# Substitutions in an antibody Fv designed against a Lachnospiraceae GIY-YIG nuclease family protein

Target sequence, possibly one domain of the protein: MNLSPNCFVDETIKHPDKVIDKLNKGKLLKGYYLVSYNDALGRLEIISSRMFLQKYFREQTYKVTALLKTQDDAFEYVRCICELSYKKYNEFKAWETIENTVQAEIKAIFDGENE

Starting Fv: VH: EVQLVESGGGLIQPGGSLRLSCVVSGFKIRRYFMSWIRQAPGKGLEWVSVITARLYTYYADSVKGRFTISRDSSQNTLYLQMNSLRAEDTAVYYCARLNYGLDAWGQGTLVTVSS VL: DIQMTQSPSPLSASVGDRVTITCQASQDVYRMLNWYQQKPGKAPKLLIHDASTLQAGVPSRFSGSGSGTDFTFTISSLQPEDIATYYCQQIKRIPFTFGGGTKVEIK

Folding the sequences together gives this model.
């Protein structure tokens, strides 16, 4: 699997390409969560890095849109994409939102205070 | 335990105003989309409005420009300001939390708009 | 706006019958379709979200299926306490429209 072009990566991850390479090789990595876009269902899926110990998961095709350190951050990223999607399109369009939103805007929503 | 309690309904003349409140306990409203749903007597459910975790607001066309959804996160309270009320606004008004679906509802407050 | 059309309405069935309610969206809503039960005088209750995911505590006789525009809600063996009106709702596009409802009655 490869990171998608507009992938949102936790800023504490210094070498995201190395993380992906290790997962592709079936190395045990803990403490990473991937968000992948499912074209067939039109939705985002959260995948723990531990699942890639299994050959079945390594053999699937992924559109990885985020690489994060906690499950809570993965949920927050999905929420941010939802909010941006409704704001931009009046509907949920996850892939279009990810493709057409600059990282700084996603980061601002992800980090923002809600009052 | 999750609870939502609406108040502020009553009998009002056409053109009048009412403010509905929904006091929430068991979760923090700032972390969720919150919605108003209404049901005219003997009729089906009608979505009225939603406020997002980032405070973006959306309305059904039938209430745009007349109704305003808002929240006070410190009081954990959702509001619906209803202005220029019409007979067709007569309904039970529910507040609800949106979490993949409307998974927590209040018991409703009746608004009757009649001469 | 996305129109949601439910059928049948109303529906009469006997205890123990398999009950099927359909919901058709005027546009693709992916799997962003929820099912609610409302008993007389009560607030609605979410039974199913994301087309097929049962809420915690909902009996296994309830199920949902479908994606895109055509959705099905099924009660595998109708019980007396299942007398209610059932609504679908899409959350793909604002406004988050409901179907017209299906009132389920016992013969």

The target site comprises a helical face bearing E76, R79, C80, C82, E83, Y86 and K87, the following loop from N90 to F92, the strand residue R43, and the stretch from I109 to E115. Initially, CDR-H2 lies against E83 and K87, while CDR-L3 follows Y86 and the loop. Numbering is sequential along each chain; antibody residues are marked VH or VL, and unmarked residues are the target's. All structures and changes in binding are computed predictions, not laboratory measurements.

## 1. Mutant at VL 92 and 93

Changing VL K to R at position 92 and R to K at position 93 is computed to be strongly unfavorable relative to the starting design. VL R92 keeps the salt bridge to E91 but loses one hydrogen bond to the F92 backbone, and VL K93 touches E91 without the former salt bridge. Charge is conserved, so side-chain geometry probably matters here.

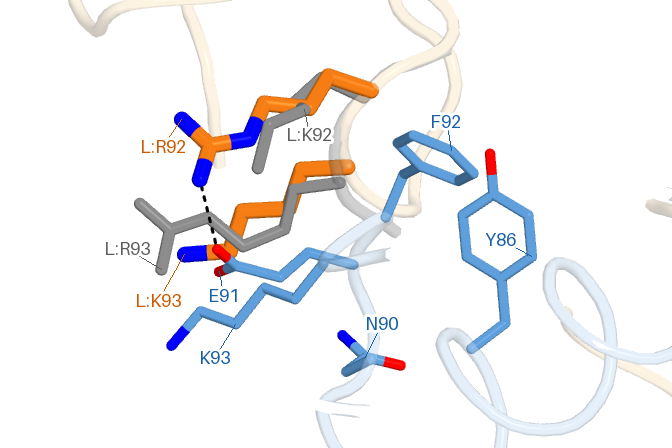
VL K to R at position 92 and R to K at position 93 near E91 and F92, with old side chains gray, new ones orange and target residues blue. Each close-up shows one of several predicted models, with close polar atoms joined by dashes; the text goes by what most predictions agree on, which may be fewer bonds.

## 2. Mutant at VH 53 and VL 96

With VH A to K at position 53 and VL F to I at position 96, the mutant scores far below the running best. No reliable pose emerges. VH A53 had hydrogen-bonded to E83 through its backbone and VL F96 had rested against Y86; either substitution could be responsible.

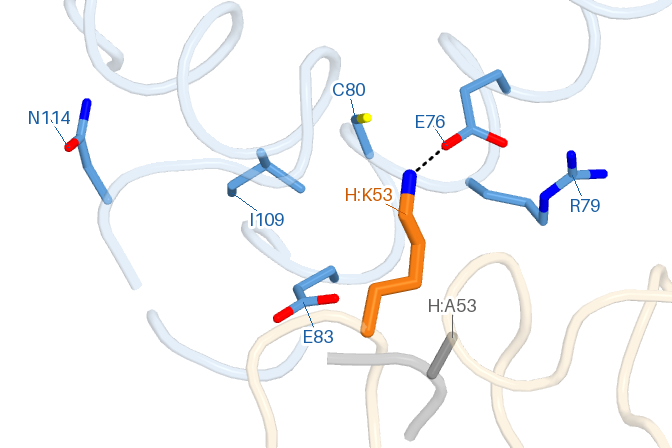
VH A to K at position 53, with E76, R79 and E83.

## 3. Mutant at VH 54 and VL 94

VH R to N at position 54, paired with VL I to T at position 94, scores well below the running best. VH N54 gains a hydrogen bond to R79 but no longer reaches G112 through N114. VL T94 adds a hydrogen bond to N90 while giving up packing on Y86 and N90. The new polar contacts apparently cannot replace the buried surface.

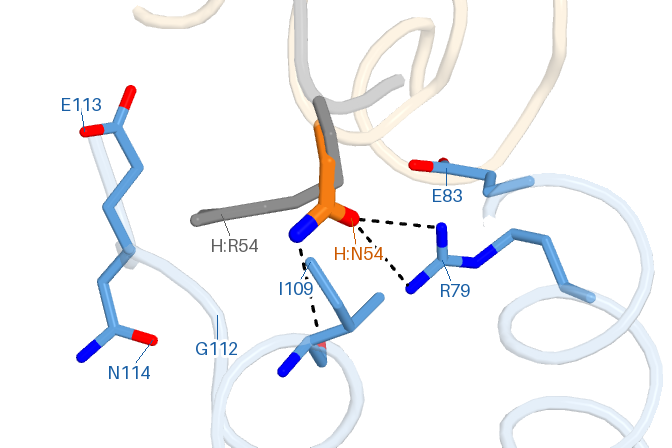
VH R to N at position 54, with R79, E83 and I109.

## 4. Mutant at VH 33 and VL 31

The combination of VH F to R at position 33 and VL R to T at position 31 is computed to be very unfavorable. The complex cannot be placed with confidence. Removing VL R31 should ease repulsion from R43, so suspicion falls on replacing the VH F33 ring, which lay against E83 and Y86.

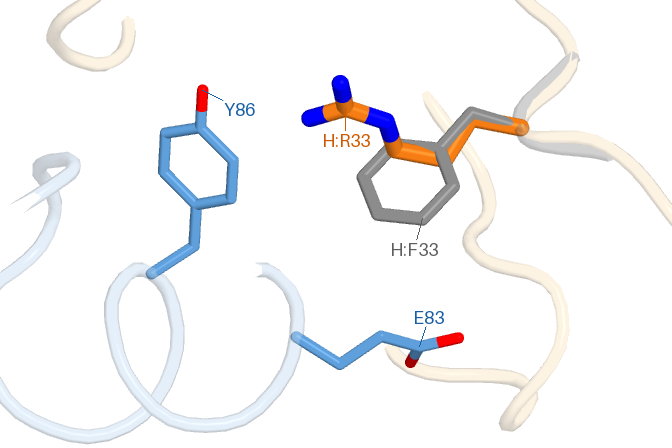
VH F to R at position 33, overlaid on the earlier design's pose, with E83 and Y86.

## 5. Mutant at VH 54 and VL 32

A mutant carrying VH R to V at position 54 and VL M to L at position 32 scores below the running best. VL L32 contacts F92 as methionine did. VH V54 retains the backbone hydrogen bond to E83 but loses I109, G112 and N114, suggesting that valine is too short. The framework residue VH S73 also stops packing against E115.

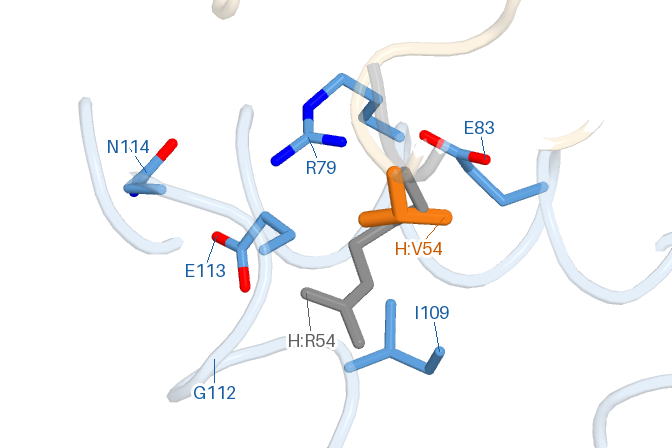
VH R to V at position 54, with E83, I109 and E113.

## 6. Mutant at VL 94 and 96

Substituting VL I to S at position 94 and F to N at position 96 is computed to be highly unfavorable. The model finds no dependable pose. Both original side chains lay against Y86, and small polar replacements would plausibly leave its ring uncovered.

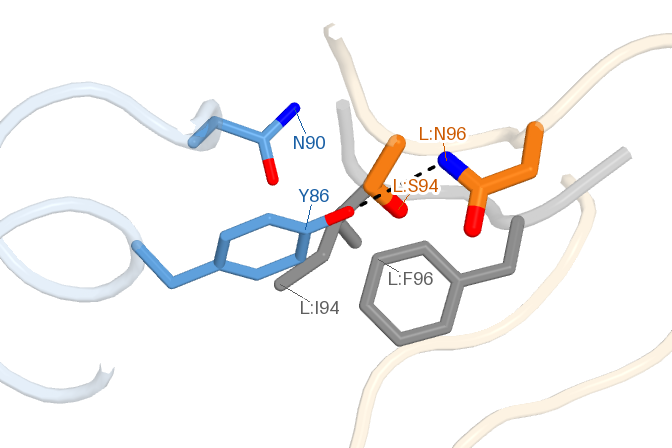
VL I to S at position 94 and F to N at position 96, with Y86 and N90.

## 7. Mutant at VH 58 and VL 94

Together, VH Y to F at position 58 and VL I to Y at position 94 score far below the running best. VH F58 still meets Y86 but lacks the hydroxyl that bonded to the K87 backbone. VL Y94 preserves the isoleucine's contacts, while VH A53 loses its backbone bond to E83. These modest changes do not fully explain the drop.

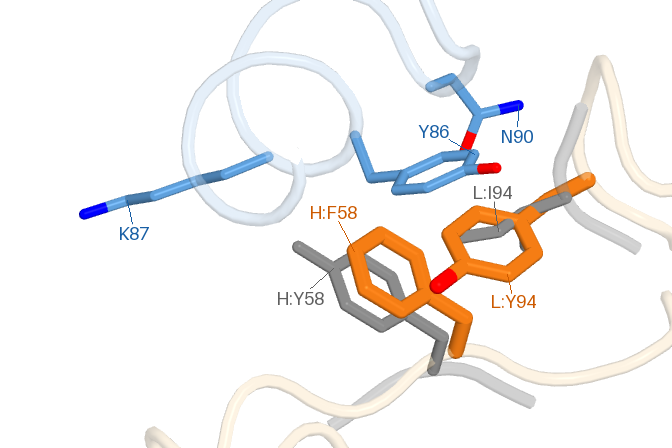
VL I to Y at position 94 and VH Y to F at position 58, with Y86, K87 and N90.

## 8. Mutant at VH 52 and 53

VH T to R at position 52 with A to E at position 53 scores about level with the running best and is not retained. VH R52 replaces a hydrogen bond to E83 with salt bridges to E76 and E83, but approaches the positive R79. VH E53 packs against I109 and the like-charged E83, contacts that VH R54 loses. Gains and penalties appear to cancel.

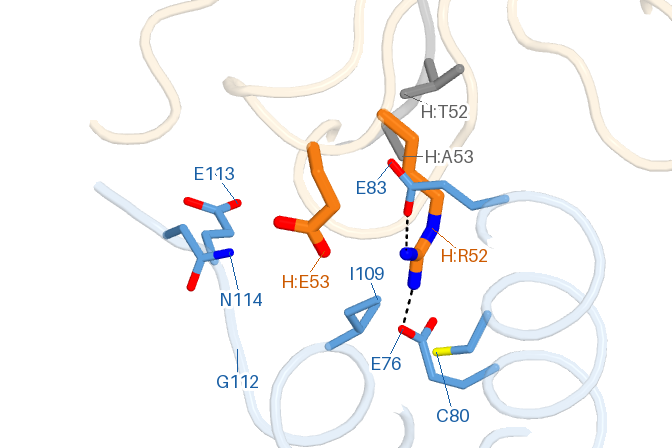
VH T to R at position 52 and A to E at position 53, with E76, E83 and I109.

## 9. Mutant at VH 55 and VL 96

Introducing VH L to D at position 55 and VL F to W at position 96 is computed to be strongly unfavorable. The binding mode becomes uncertain. VH L55 had no consistent contact, but aspartate adds negative charge near an acidic region, and tryptophan may be too bulky beside Y86.

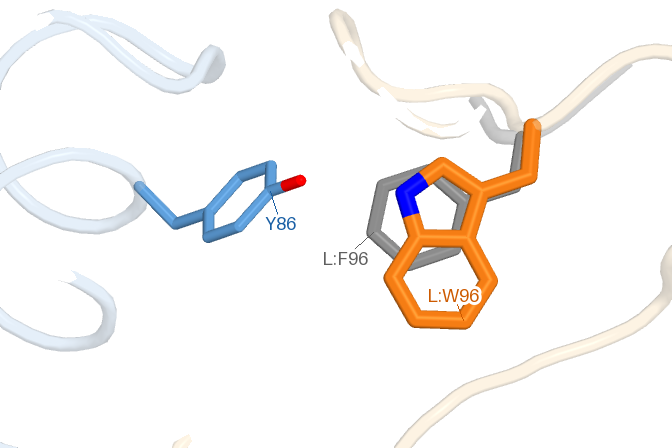
VL F to W at position 96, with Y86.

## 10. Mutant at VH 53 and VL 32

With VH A to F at position 53 and VL M to R at position 32, the design scores far below the running best. No trustworthy pose is obtained. One substitution adds bulk beside E83 and the other puts a charge where methionine covered F92; this mutant alone cannot separate their effects.

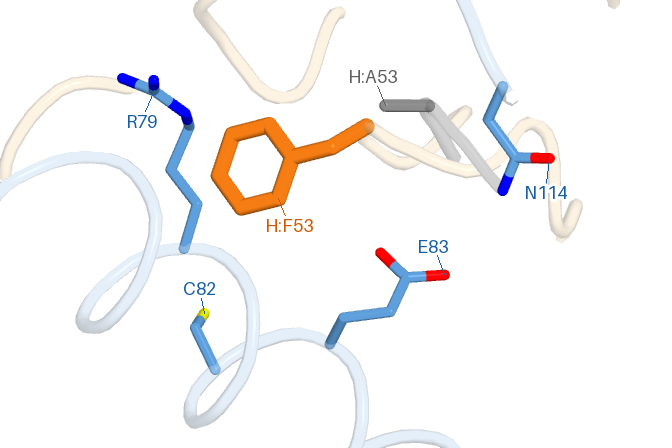
VH A to F at position 53, with R79, C82 and E83.

## 11. Mutant at VH 53 and VL 93

VH A to Q at position 53 alongside VL R to Y at position 93 is computed to be very unfavorable. The Fv has no well-defined placement. Tyrosine cannot reproduce the salt bridge from VL R93 to E91, a possible cause, though the glutamine near E83 may contribute.

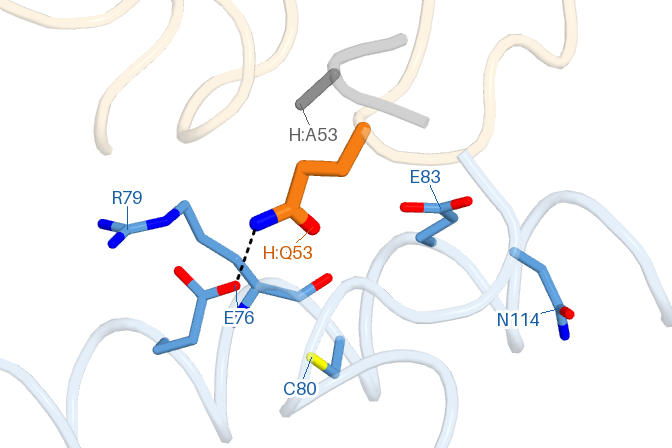
VH A to Q at position 53, with E76, R79 and E83.

## 12. Mutant at VH 53 and 58

Combining VH A to F at position 53 with Y to A at position 58 is computed to be favorable, and this mutant becomes the running best. VH F53 packs against R79 and E83, where alanine offered only a backbone hydrogen bond, and VH F33 now reaches C82. VH A58 abandons Y86 and K87, and hydrogen bonds from VH Y56 to K87 and VH S73 to E115 disappear. The new packing may outweigh these losses. Because mutant 10 also carried VH F53, its outcome probably reflects VL R32, or a need for alanine at VH 58.

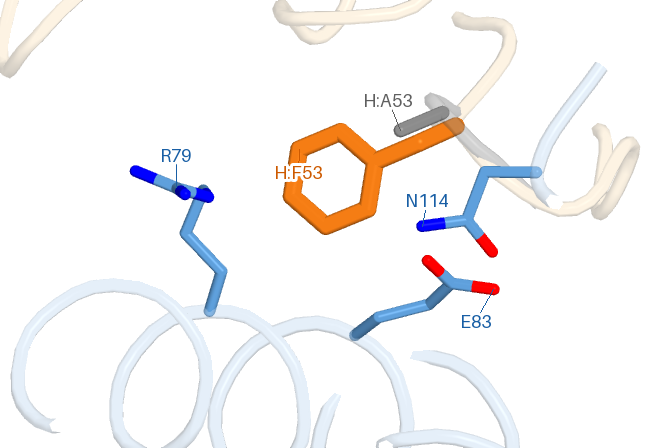
VH A to F at position 53, with R79, E83 and N114.

## 13. Mutant at VH 31 and 54

VH R to F at position 31 plus R to Y at position 54 scores above the running best, and both are carried forward. VH F31 packs against R79, replacing a like-charge encounter. VH Y54 gives up the arginine's salt bridges to E76 and E83, but hydrogen-bonds to E76 and lies across E76, R79, C80, E83 and I109. VH R30 gains a salt bridge to E76, albeit near R79, and VH F53 trades packing on E83 for C82. Reduced repulsion and broader aromatic coverage may both help.

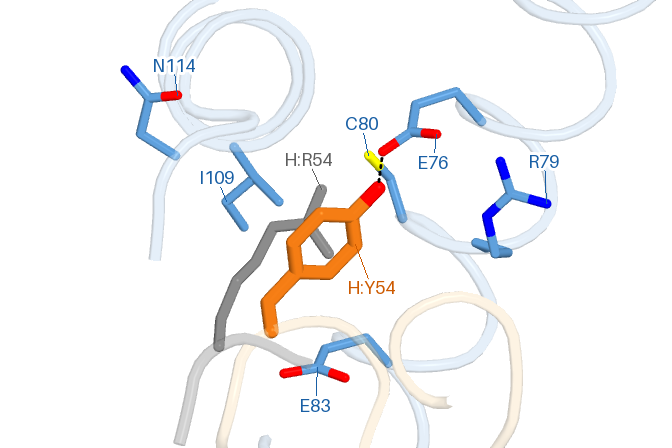
VH R to Y at position 54, with E76, R79, C80, E83 and I109.

## 14. Mutant at VH 54 and VL 91

Changing VH Y to R at position 54 and VL I to S at position 91 is computed to be unfavorable. VL S91 maintains the backbone hydrogen bond to Y86. VH R54 forms a salt bridge with E76 and reaches I109 and E113, but leaves R79, C80 and E83. Tyrosine seems to fit this surface better, although the serine may share the cost.

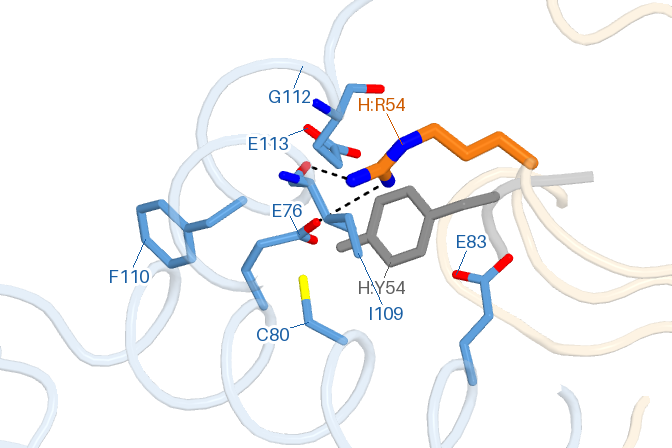
VH Y to R at position 54, with E76, I109 and E113.

## 15. Mutant at VH 53 and VL 50

The mutant with VH F to V at position 53 and VL D to S at position 50 scores far below the running best. Its pose is unresolved. It removes both the ring against R79 and C82 and the acid paired with R43, and either loss could matter.

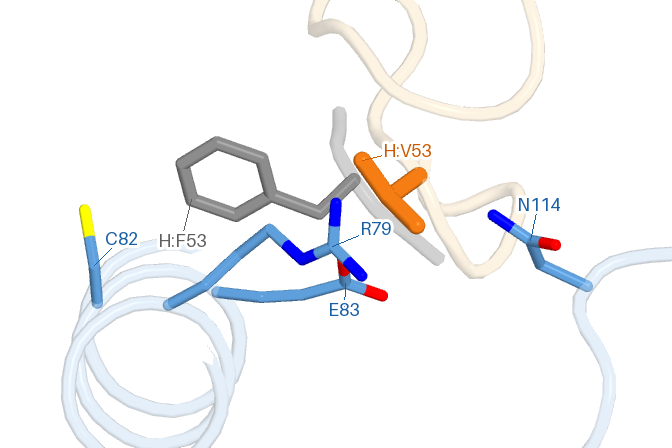
VH F to V at position 53, with R79, C82 and E83.

## 16. Mutant at VH 55 and 100

VH L to A at position 55 and Y to H at position 100 are computed to be roughly neutral together and are not adopted. VH L55 only grazed E83 and E115, and alanine still brushes E83. VH H100, in CDR-H3, loses the tyrosine's packing against R43, suggesting that this contact is peripheral.

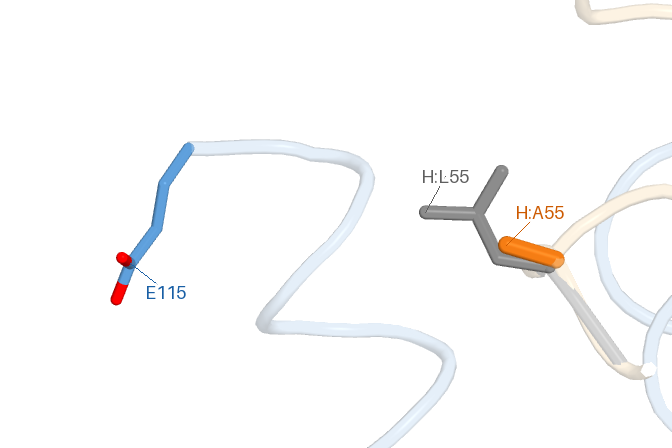
VH L to A at position 55, with E115.

## 17. Mutant at VH 100 and VL 96

Pairing VH Y to M at position 100 with VL F to L at position 96 scores below the running best. VH M100 makes only glancing contact with R43, and VL L96 no longer holds Y86. Since mutant 16 tolerates losing the R43 contact, the missing VL F96 ring is the likelier cause.

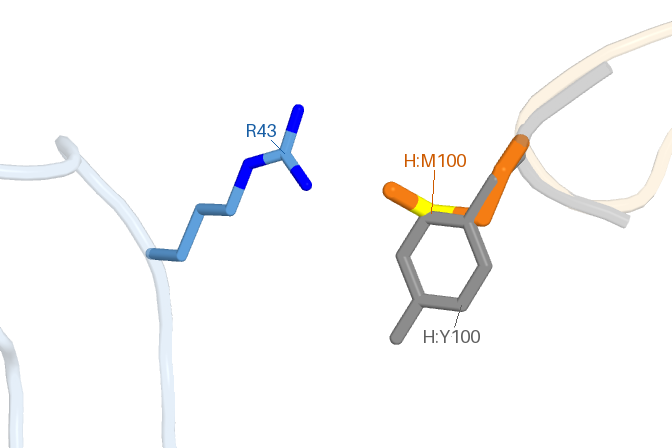
VH Y to M at position 100, with R43.

## 18. Mutant at VH 31 and 53

VH F to Q at position 31 with F to L at position 53 is computed to be strongly unfavorable. VH Q31 scarcely reaches R79; VH L53 keeps R79 and adds a backbone bond to N114 but loses C82. VH Y54 also leaves R79, and the salt bridge from VH R30 to E76 breaks. The aromatic cluster around R79 appears to come apart.

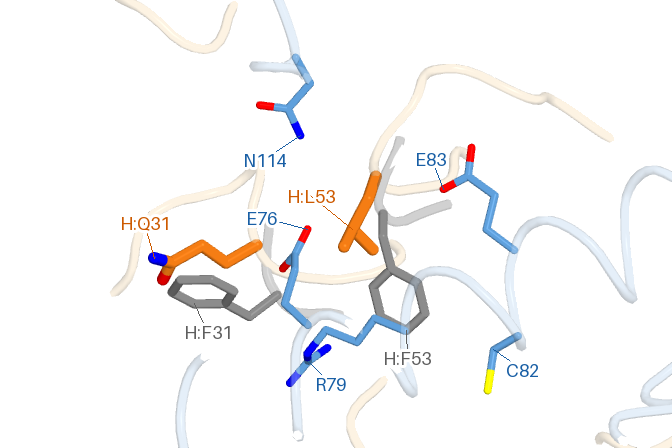
VH F to L at position 53 and F to Q at position 31, with E76, R79 and C82.

## Final design and target preferences

Mutant 13 is the overall best and scores above the starting design, with a moderately confident predicted interface. It carries VH F31, F53, Y54 and A58, with VL unchanged.

Final Fv: VH: EVQLVESGGGLIQPGGSLRLSCVVSGFKIRFYFMSWIRQAPGKGLEWVSVITFYLYTAYADSVKGRFTISRDSSQNTLYLQMNSLRAEDTAVYYCARLNYGLDAWGQGTLVTVSS VL: DIQMTQSPSPLSASVGDRVTITCQASQDVYRMLNWYQQKPGKAPKLLIHDASTLQAGVPSRFSGSGSGTDFTFTISSLQPEDIATYYCQQIKRIPFTFGGGTKVEIK

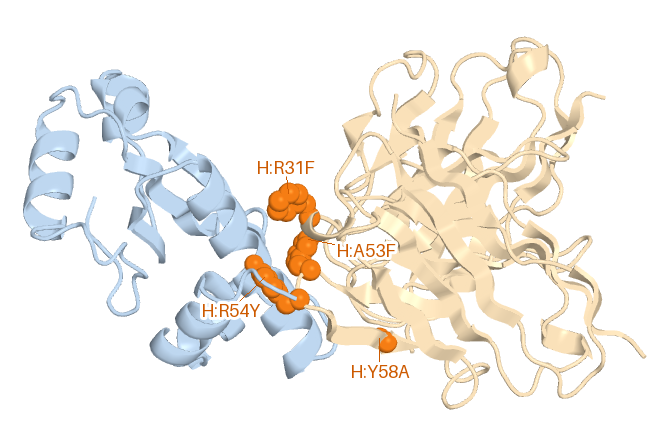
The final complex, with the target pale blue, the Fv pale orange and side chains that differ from the start as orange spheres.

The predictions favor aromatic side chains over the helix from E76 to E83: phenylalanine at VH 31 and 53 against R79, and tyrosine at VH 54, which spans the surface to I109 and bonds to E76. Around Y86, they favor keeping VH F33, VL I94 and VL F96; every mutant replacing one of these scores lower. The adjacent loop is best served by VL K92 and R93 paired with E91, hydrophobic VL M32 against F92, and CDR-L3 backbone hydrogen bonds. VL D50 complements R43, whereas VH 55, 58 and 100 appear more permissive.

The predictions argue against short side chains at VH 54, polar or charged replacements beside Y86 and F92, and interchanging lysine and arginine at E91. Because every mutant carries two substitutions, these preferences for individual positions remain inferences.